# Nanobody mutations at a helical surface of an anaerobic ribonucleoside-triphosphate reductase

The nanobody covers a helical surface where hydrophobic side chains lie between charged ones. The target is the anaerobic ribonucleoside-triphosphate reductase from the Parcubacteria group, possibly a single domain of it. All structures and binding changes are computational predictions, and none has been checked by measurement.

Target sequence: MKVLKRDGSQEEFDVEKLKISIVAAAKDAEVDSSQFAESVAQTVAQGFSGKDQIGFSEIRDAVLVELAKVAPTAVEAWKNHEKGVKGLLTQ

Starting nanobody: QVQLQESGGGLVQAGGSLRLSCVASGRSISDNFTVWFRQAPGKERKFVAAILNRATSYAESVKGRFTISRDNAKNTVHLQMNSLKPEDTAVYYCHSYDIRSSEHYWGKGTQVTVSS

Numbering is sequential along each chain and follows no antibody scheme. The target's L64, V65, A68 and V75 form a hydrophobic patch bordered by D61, K69, E76 and K79. At the start, the binder's F33 (CDR1) and F47 (framework) lie against this surface, CDR2 runs from target D61 to K69, and CDR3 meets E76 and K79. Every mutation is in the binder, and each variant is compared with the template, the best design up to that point.

## A50W and A55Y

Computed binding goes down sharply, and the template is retained. Both CDR2 alanines rest against target V65, with A55 also meeting D61. The variant cannot be placed reliably on the target. Aromatic rings probably need more room than these sites offer, though either mutation or both could be responsible.

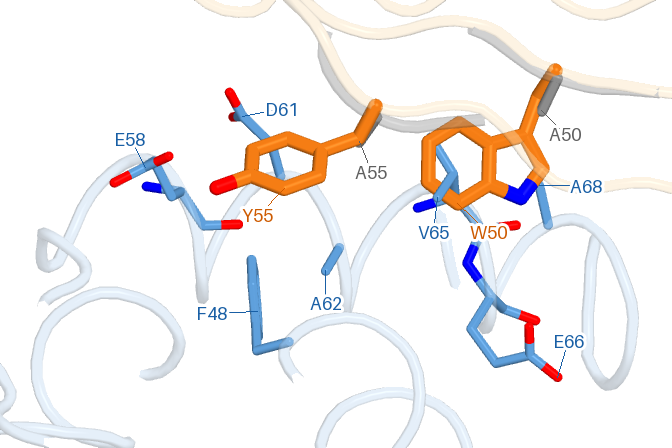
A50W and A55Y, overlaid on the earlier design's pose near target D61, A62 and V65, with old side chains gray, new ones orange and target residues blue. Here and below, any dashes link polar atoms that lie close in one sampled model; a bond that most other predictions lack is treated as absent in the text.

## N53H and R100E

Predicted binding is improved, and this variant becomes the template. In CDR2, H53 keeps the asparagine's hydrogen bond and contact with target D61. CDR3 position 100 has no persistent partner as either residue, and binder H104 loses its hydrogen bond to target E76. These contacts do not explain the gain, and neither mutation is isolated.

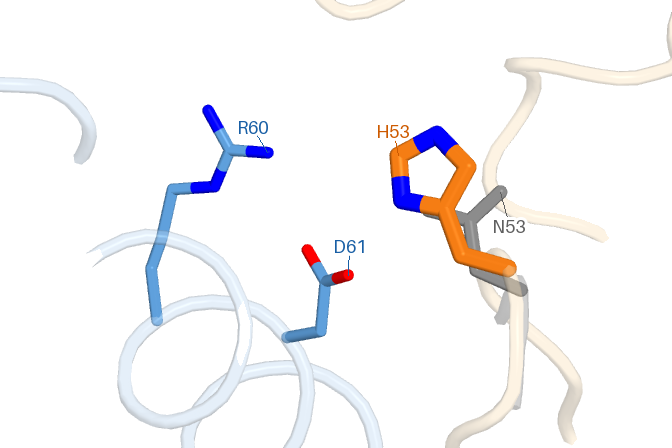
N53H beside target R60 and D61.

## S57P

Computed binding falls steeply, so S57 stays. This CDR2 serine hydrogen-bonds to the backbone of target V65, whereas proline keeps only nonpolar contact. The binder settles differently: its R45 forms a salt bridge with target E76, while its A50 and L52 leave target V65 and L64. Proline's constrained backbone may distort this stretch of CDR2.

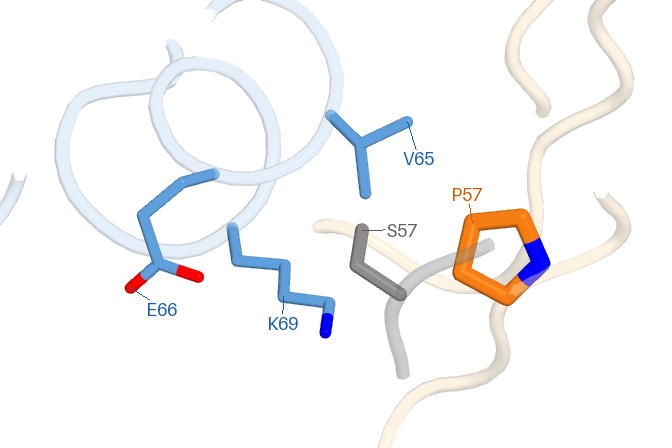
S57P with target V65, E66 and K69.

## F33L

Computed binding goes up, and L33 enters the template. The phenylalanine spans target L64, V65, A68, V75 and K79, while leucine concentrates on V65 and V75. Binder Y97 now reaches target V75 and hydrogen-bonds to E76, and the backbone of binder Y58 bonds to target K69, although some other contacts with K69 and K79 lapse. A smaller hydrophobic side chain may let its neighbours seat better.

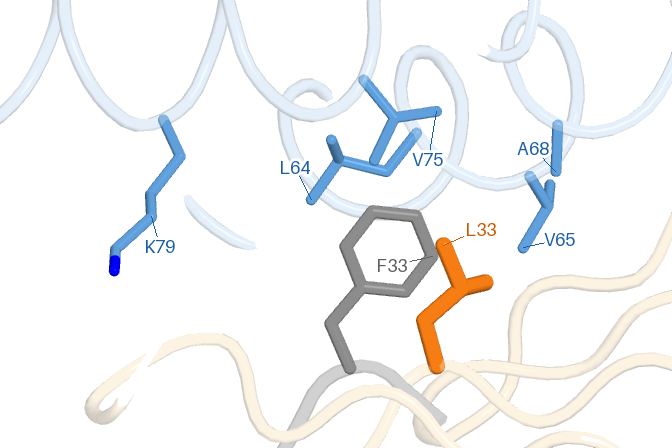
F33L among target L64, V65, A68, V75 and K79.

## H53R

Predicted binding is unchanged, and the template keeps H53. Arginine turns the hydrogen bond with target D61 into a salt bridge, but also brings a positive charge near target R60. Attraction and repulsion may roughly cancel.

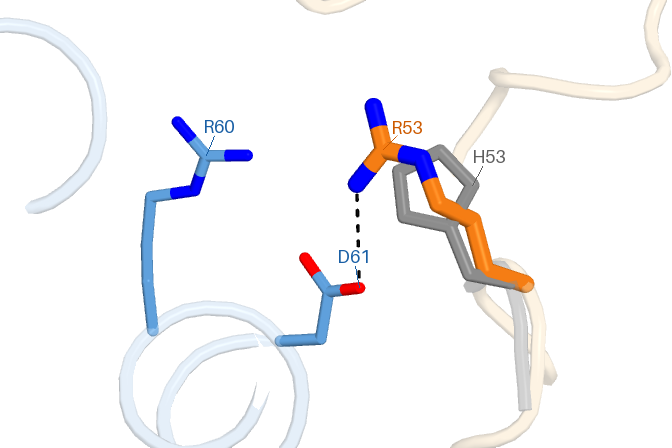
H53R next to target R60 and D61.

## S57T and Y97H

This pair leaves computed binding about level and is not adopted. T57 exchanges the hydrogen bond to the target's V65 backbone for bonds to E66 and K69. In CDR3, H97 preserves the tyrosine's contact with target V75 and its bond to E76. Binder I99 also reaches target L64, and binder E100 pairs with target R60, yet the added contacts bring no net gain.

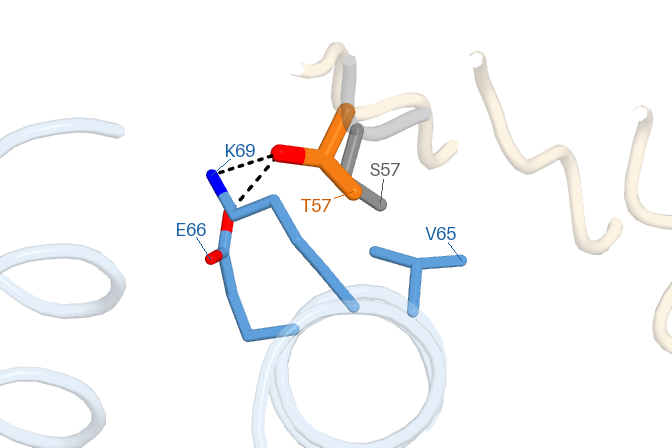
S57T with target V65, E66 and K69.

## A55V

Predicted binding is reduced, so A55 remains. Valine adds target A62 to the alanine's contacts with D61 and V65. However, binder A50 and S57 both lose target V65, and S57 bonds to E66 instead. The branched side chain seems to wedge CDR2 away from the helix, consistent with the earlier loss when tyrosine occupied this site.

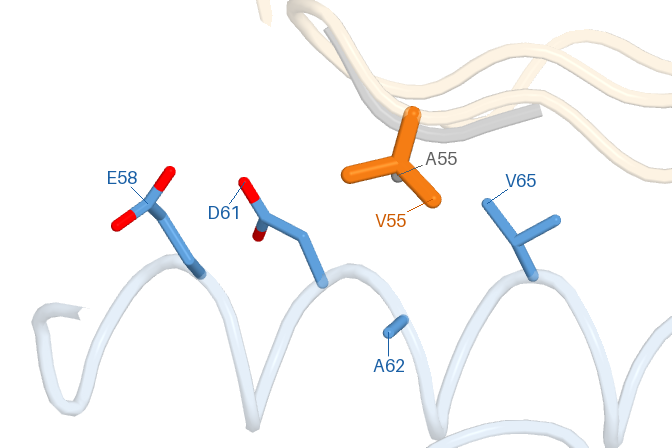
A55V against target E58, D61, A62 and V65.

## Y58E

There is no appreciable change in computed binding, and the template stands. Binder position 58, in CDR2, hydrogen-bonds to target K69 through its backbone, which glutamate does just as tyrosine does.

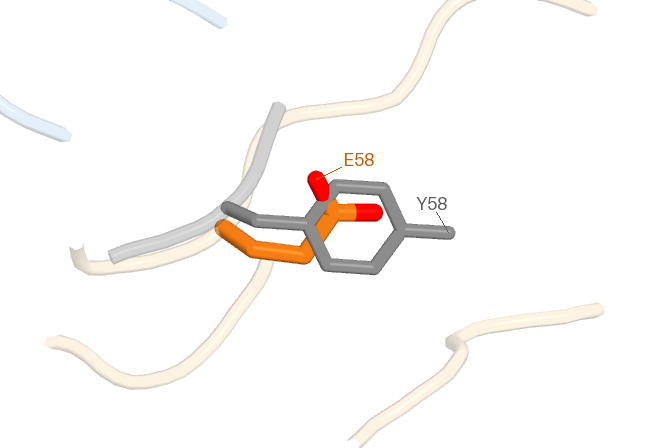
Y58E, with no target residue near enough to be drawn.

## Y58S

Predicted binding is essentially unchanged, and Y58 is kept. Serine loses the backbone bond and only grazes target K69, while binder R54 gains a salt bridge with target E58. Together with the glutamate variant, this suggests that the tyrosine ring contributes little.

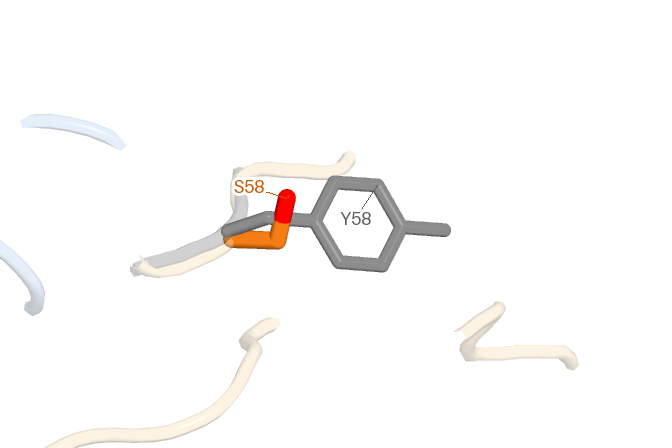
Y58S, with no target residue within drawing range.

## L33F and A50S

Computed binding goes down, and neither mutation is kept. The restored phenylalanine reaches target L64, A68 and K79 but loses V75, as does binder Y97. S50 adds a hydrogen bond to the backbone of target V65, while binder S57 gives up its own and binder Y58 loses its bond to target K69. Undoing F33L could account for the decline, so the effect of A50S remains uncertain.

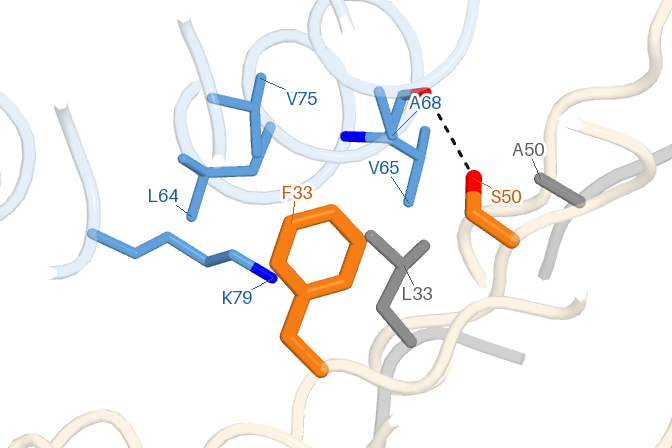
L33F and A50S with target L64, V65, A68, V75 and K79.

## S57G and S101H

With these mutations predicted binding holds steady, and the template is unaltered. Glycine gives up the serine's hydrogen bond and barely reaches target V65, which binder A50 also leaves. In CDR3, H101 brushes target K79, where serine has no lasting contact. The S57 bond appears dispensable, so its loss alone is unlikely to explain the proline result.

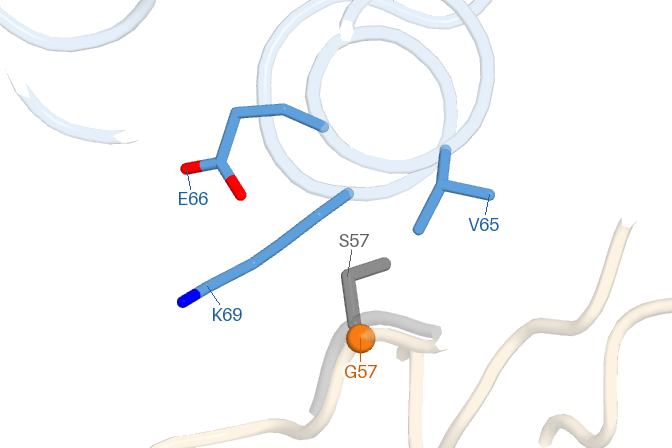
S57G near target V65, E66 and K69.

## H53R and I99L

Predicted binding is improved, and both mutations join the template. R53 again pairs with target D61 close to R60. In CDR3, L99 keeps the isoleucine's contact and backbone hydrogen bond with target K79 and also reaches L64. Binder R54 gains a salt bridge with target E58, while binder Y97 loses its bond to target E76. Because H53R alone is neutral on the same template, the gain probably comes from leucine's fit against the hydrophobic patch, alone or in concert with R53.

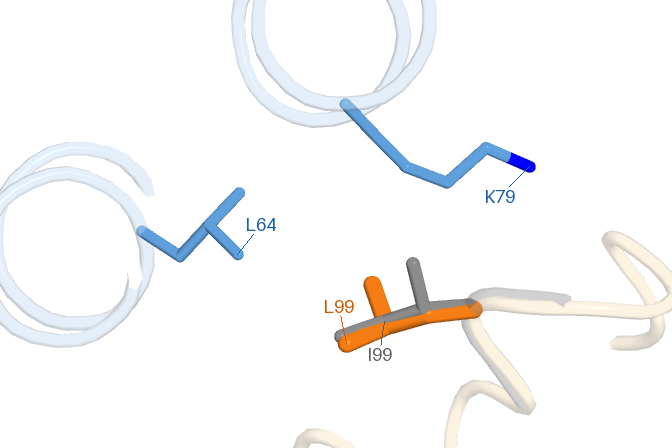
I99L with target L64 and K79.

## T56Y

Computed binding hardly moves, so T56 is retained. Both side chains make only glancing contact with target V65, suggesting that this CDR2 site is peripheral. Binder Y97 regains its bond to target E76 as binder R54 loses its salt bridge with target E58.

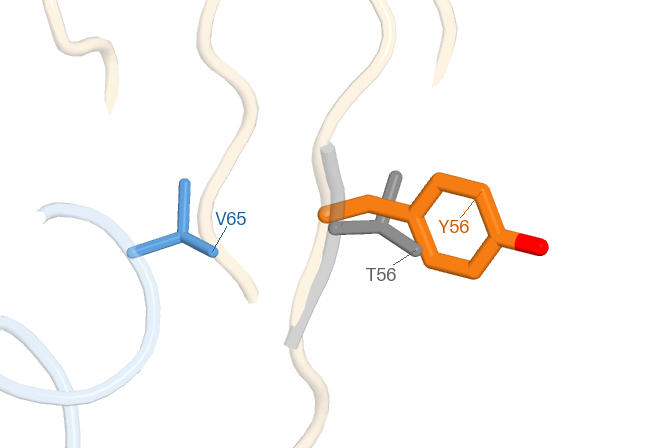
T56Y near target V65.

## L33A and R53K

Predicted binding is greatly reduced, and the template stays. In the template, L33 covers target V65, A68 and V75, and R53 pairs with target D61; the variant has no dependable bound arrangement. Lysine preserves the charge whereas alanine removes much of a hydrophobic contact, making L33A the likelier cause, though it is not tested alone.

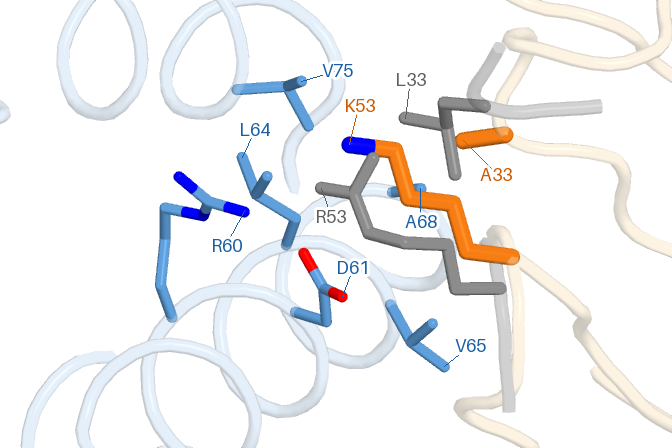
L33A and R53K with target R60, D61, L64, V65, A68 and V75.

## L33R and S102P

Computed binding goes down, and the pair is discarded. R33 retains the leucine's contacts and hydrogen-bonds to the backbone of target L64, but places a charge on the hydrophobic patch. In CDR3, P102 loses the serine's hydrogen bond to target K79. The binder repositions, and its Y97 and L99 lose their bonds to that lysine too. Either the charge or the stiffened loop could be the cause.

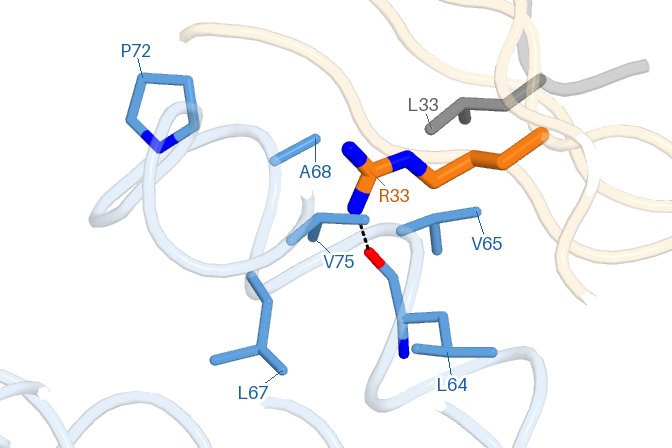
L33R among target L64, V65, L67, A68, P72 and V75.

## V35A and S57E

Predicted binding is reduced, leaving the template as it is. Shortening V35 in CDR1 removes a marginal contact with target A68. E57 trades the bond to the target's V65 backbone for a salt bridge with K69, but sits near the negatively charged E66. This variant alone cannot separate the two effects.

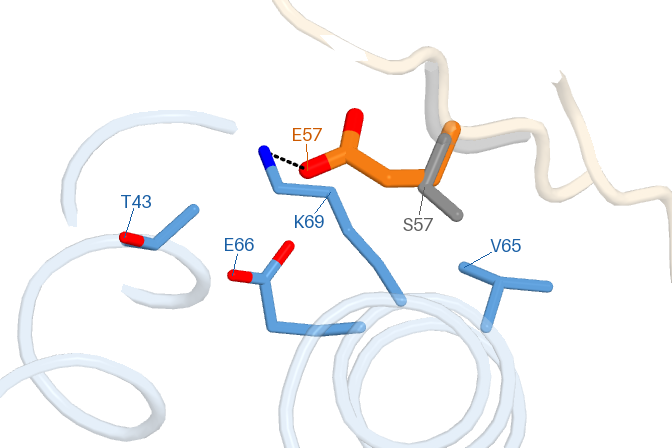
S57E with target T43, V65, E66 and K69.

## T56W and S57E

Computed binding stays about the same, and the variant is not carried forward. W56, like threonine, only skims target V65. E57 again pairs with target K69 beside E66, and binder L33 loses target V75. Unless tryptophan compensates, glutamate is tolerated here, which points to V35A in the preceding loss. The valine may support the binder's own structure.

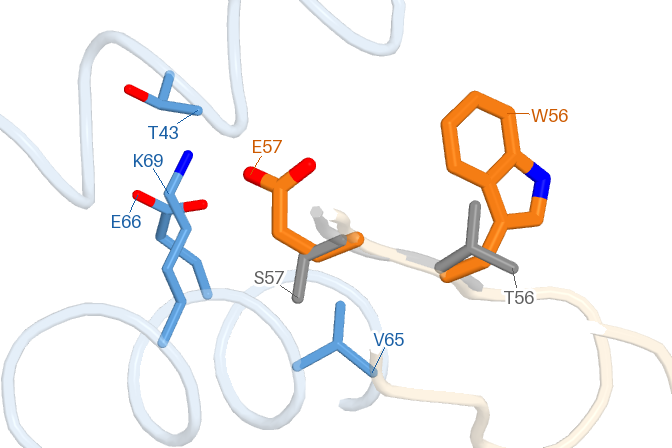
S57E and T56W near target T43, V65, E66 and K69.

## R53Y and S102W

Predicted binding is reduced, and both mutations are dropped. Y53 touches target D61 without a salt bridge. W102 spreads over target E76, K79 and N80 but lacks the serine's hydrogen bond to K79. Binder Y97 also loses its bond to that lysine, and binder L99 leaves target L64. Bulk may disturb CDR3, but the loss of polar bonding at position 53 could matter too.

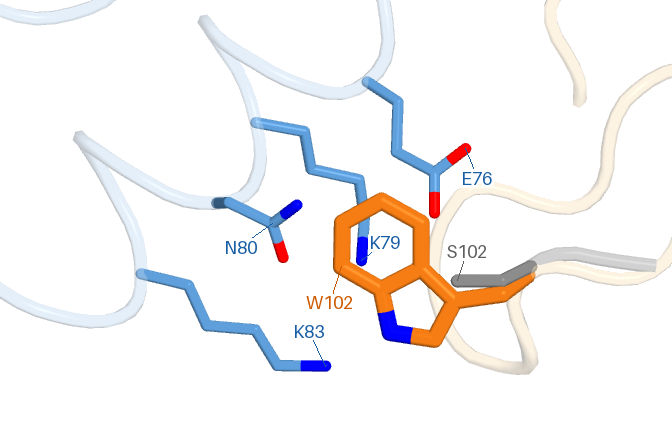
S102W beside target E76, K79, N80 and K83.

## The resulting design

The best design is the template established by H53R and I99L. It differs from the start by F33L, N53R, I99L and R100E. Its predicted binding is greatly improved, and its interface is modelled with confidence.

Final nanobody: QVQLQESGGGLVQAGGSLRLSCVASGRSISDNLTVWFRQAPGKERKFVAAILRRATSYAESVKGRFTISRDNAKNTVHLQMNSLKPEDTAVYYCHSYDLESSEHYWGKGTQVTVSS

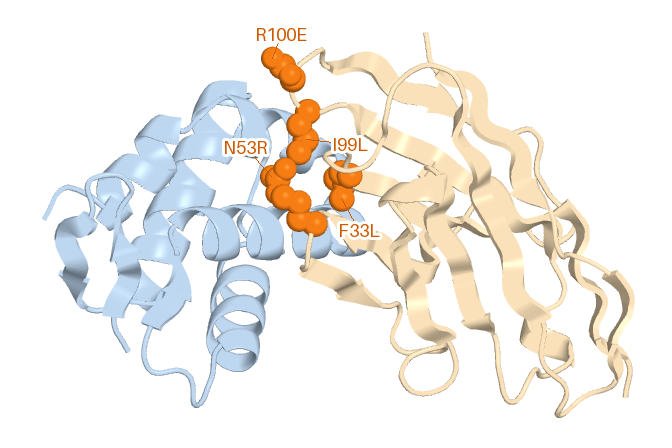
The whole final complex, with the target pale blue, the binder pale orange and side chains that differ from the start as orange spheres.

## What this target wants from a binder

The predictions favor medium-sized hydrophobic side chains over the target's L64, V65, A68 and V75. Leucine suits binder position 33 and probably 99, supported by F47, L52 and Y97. Small residues at binder positions 50 and 55 appear to keep CDR2 close to target V65, and valine is best retained at 35.

Around the patch, the predictions favor a hydrogen-bond donor such as histidine or arginine at binder position 53, facing target D61. They also favor preserving the bonds from binder Y97, S102 and the L99 backbone to target K79. Binder positions 56 and 58 accept varied side chains, as does 57 apart from proline.

The clearest changes to avoid are proline at 57, added bulk at 55 and phenylalanine at 33. Tryptophan at 50, alanine or arginine at 33, tyrosine at 53, and proline or tryptophan at 102 are also suspect, although each is tested only alongside another mutation. Extra contacts or salt bridges do not by themselves ensure better predicted binding.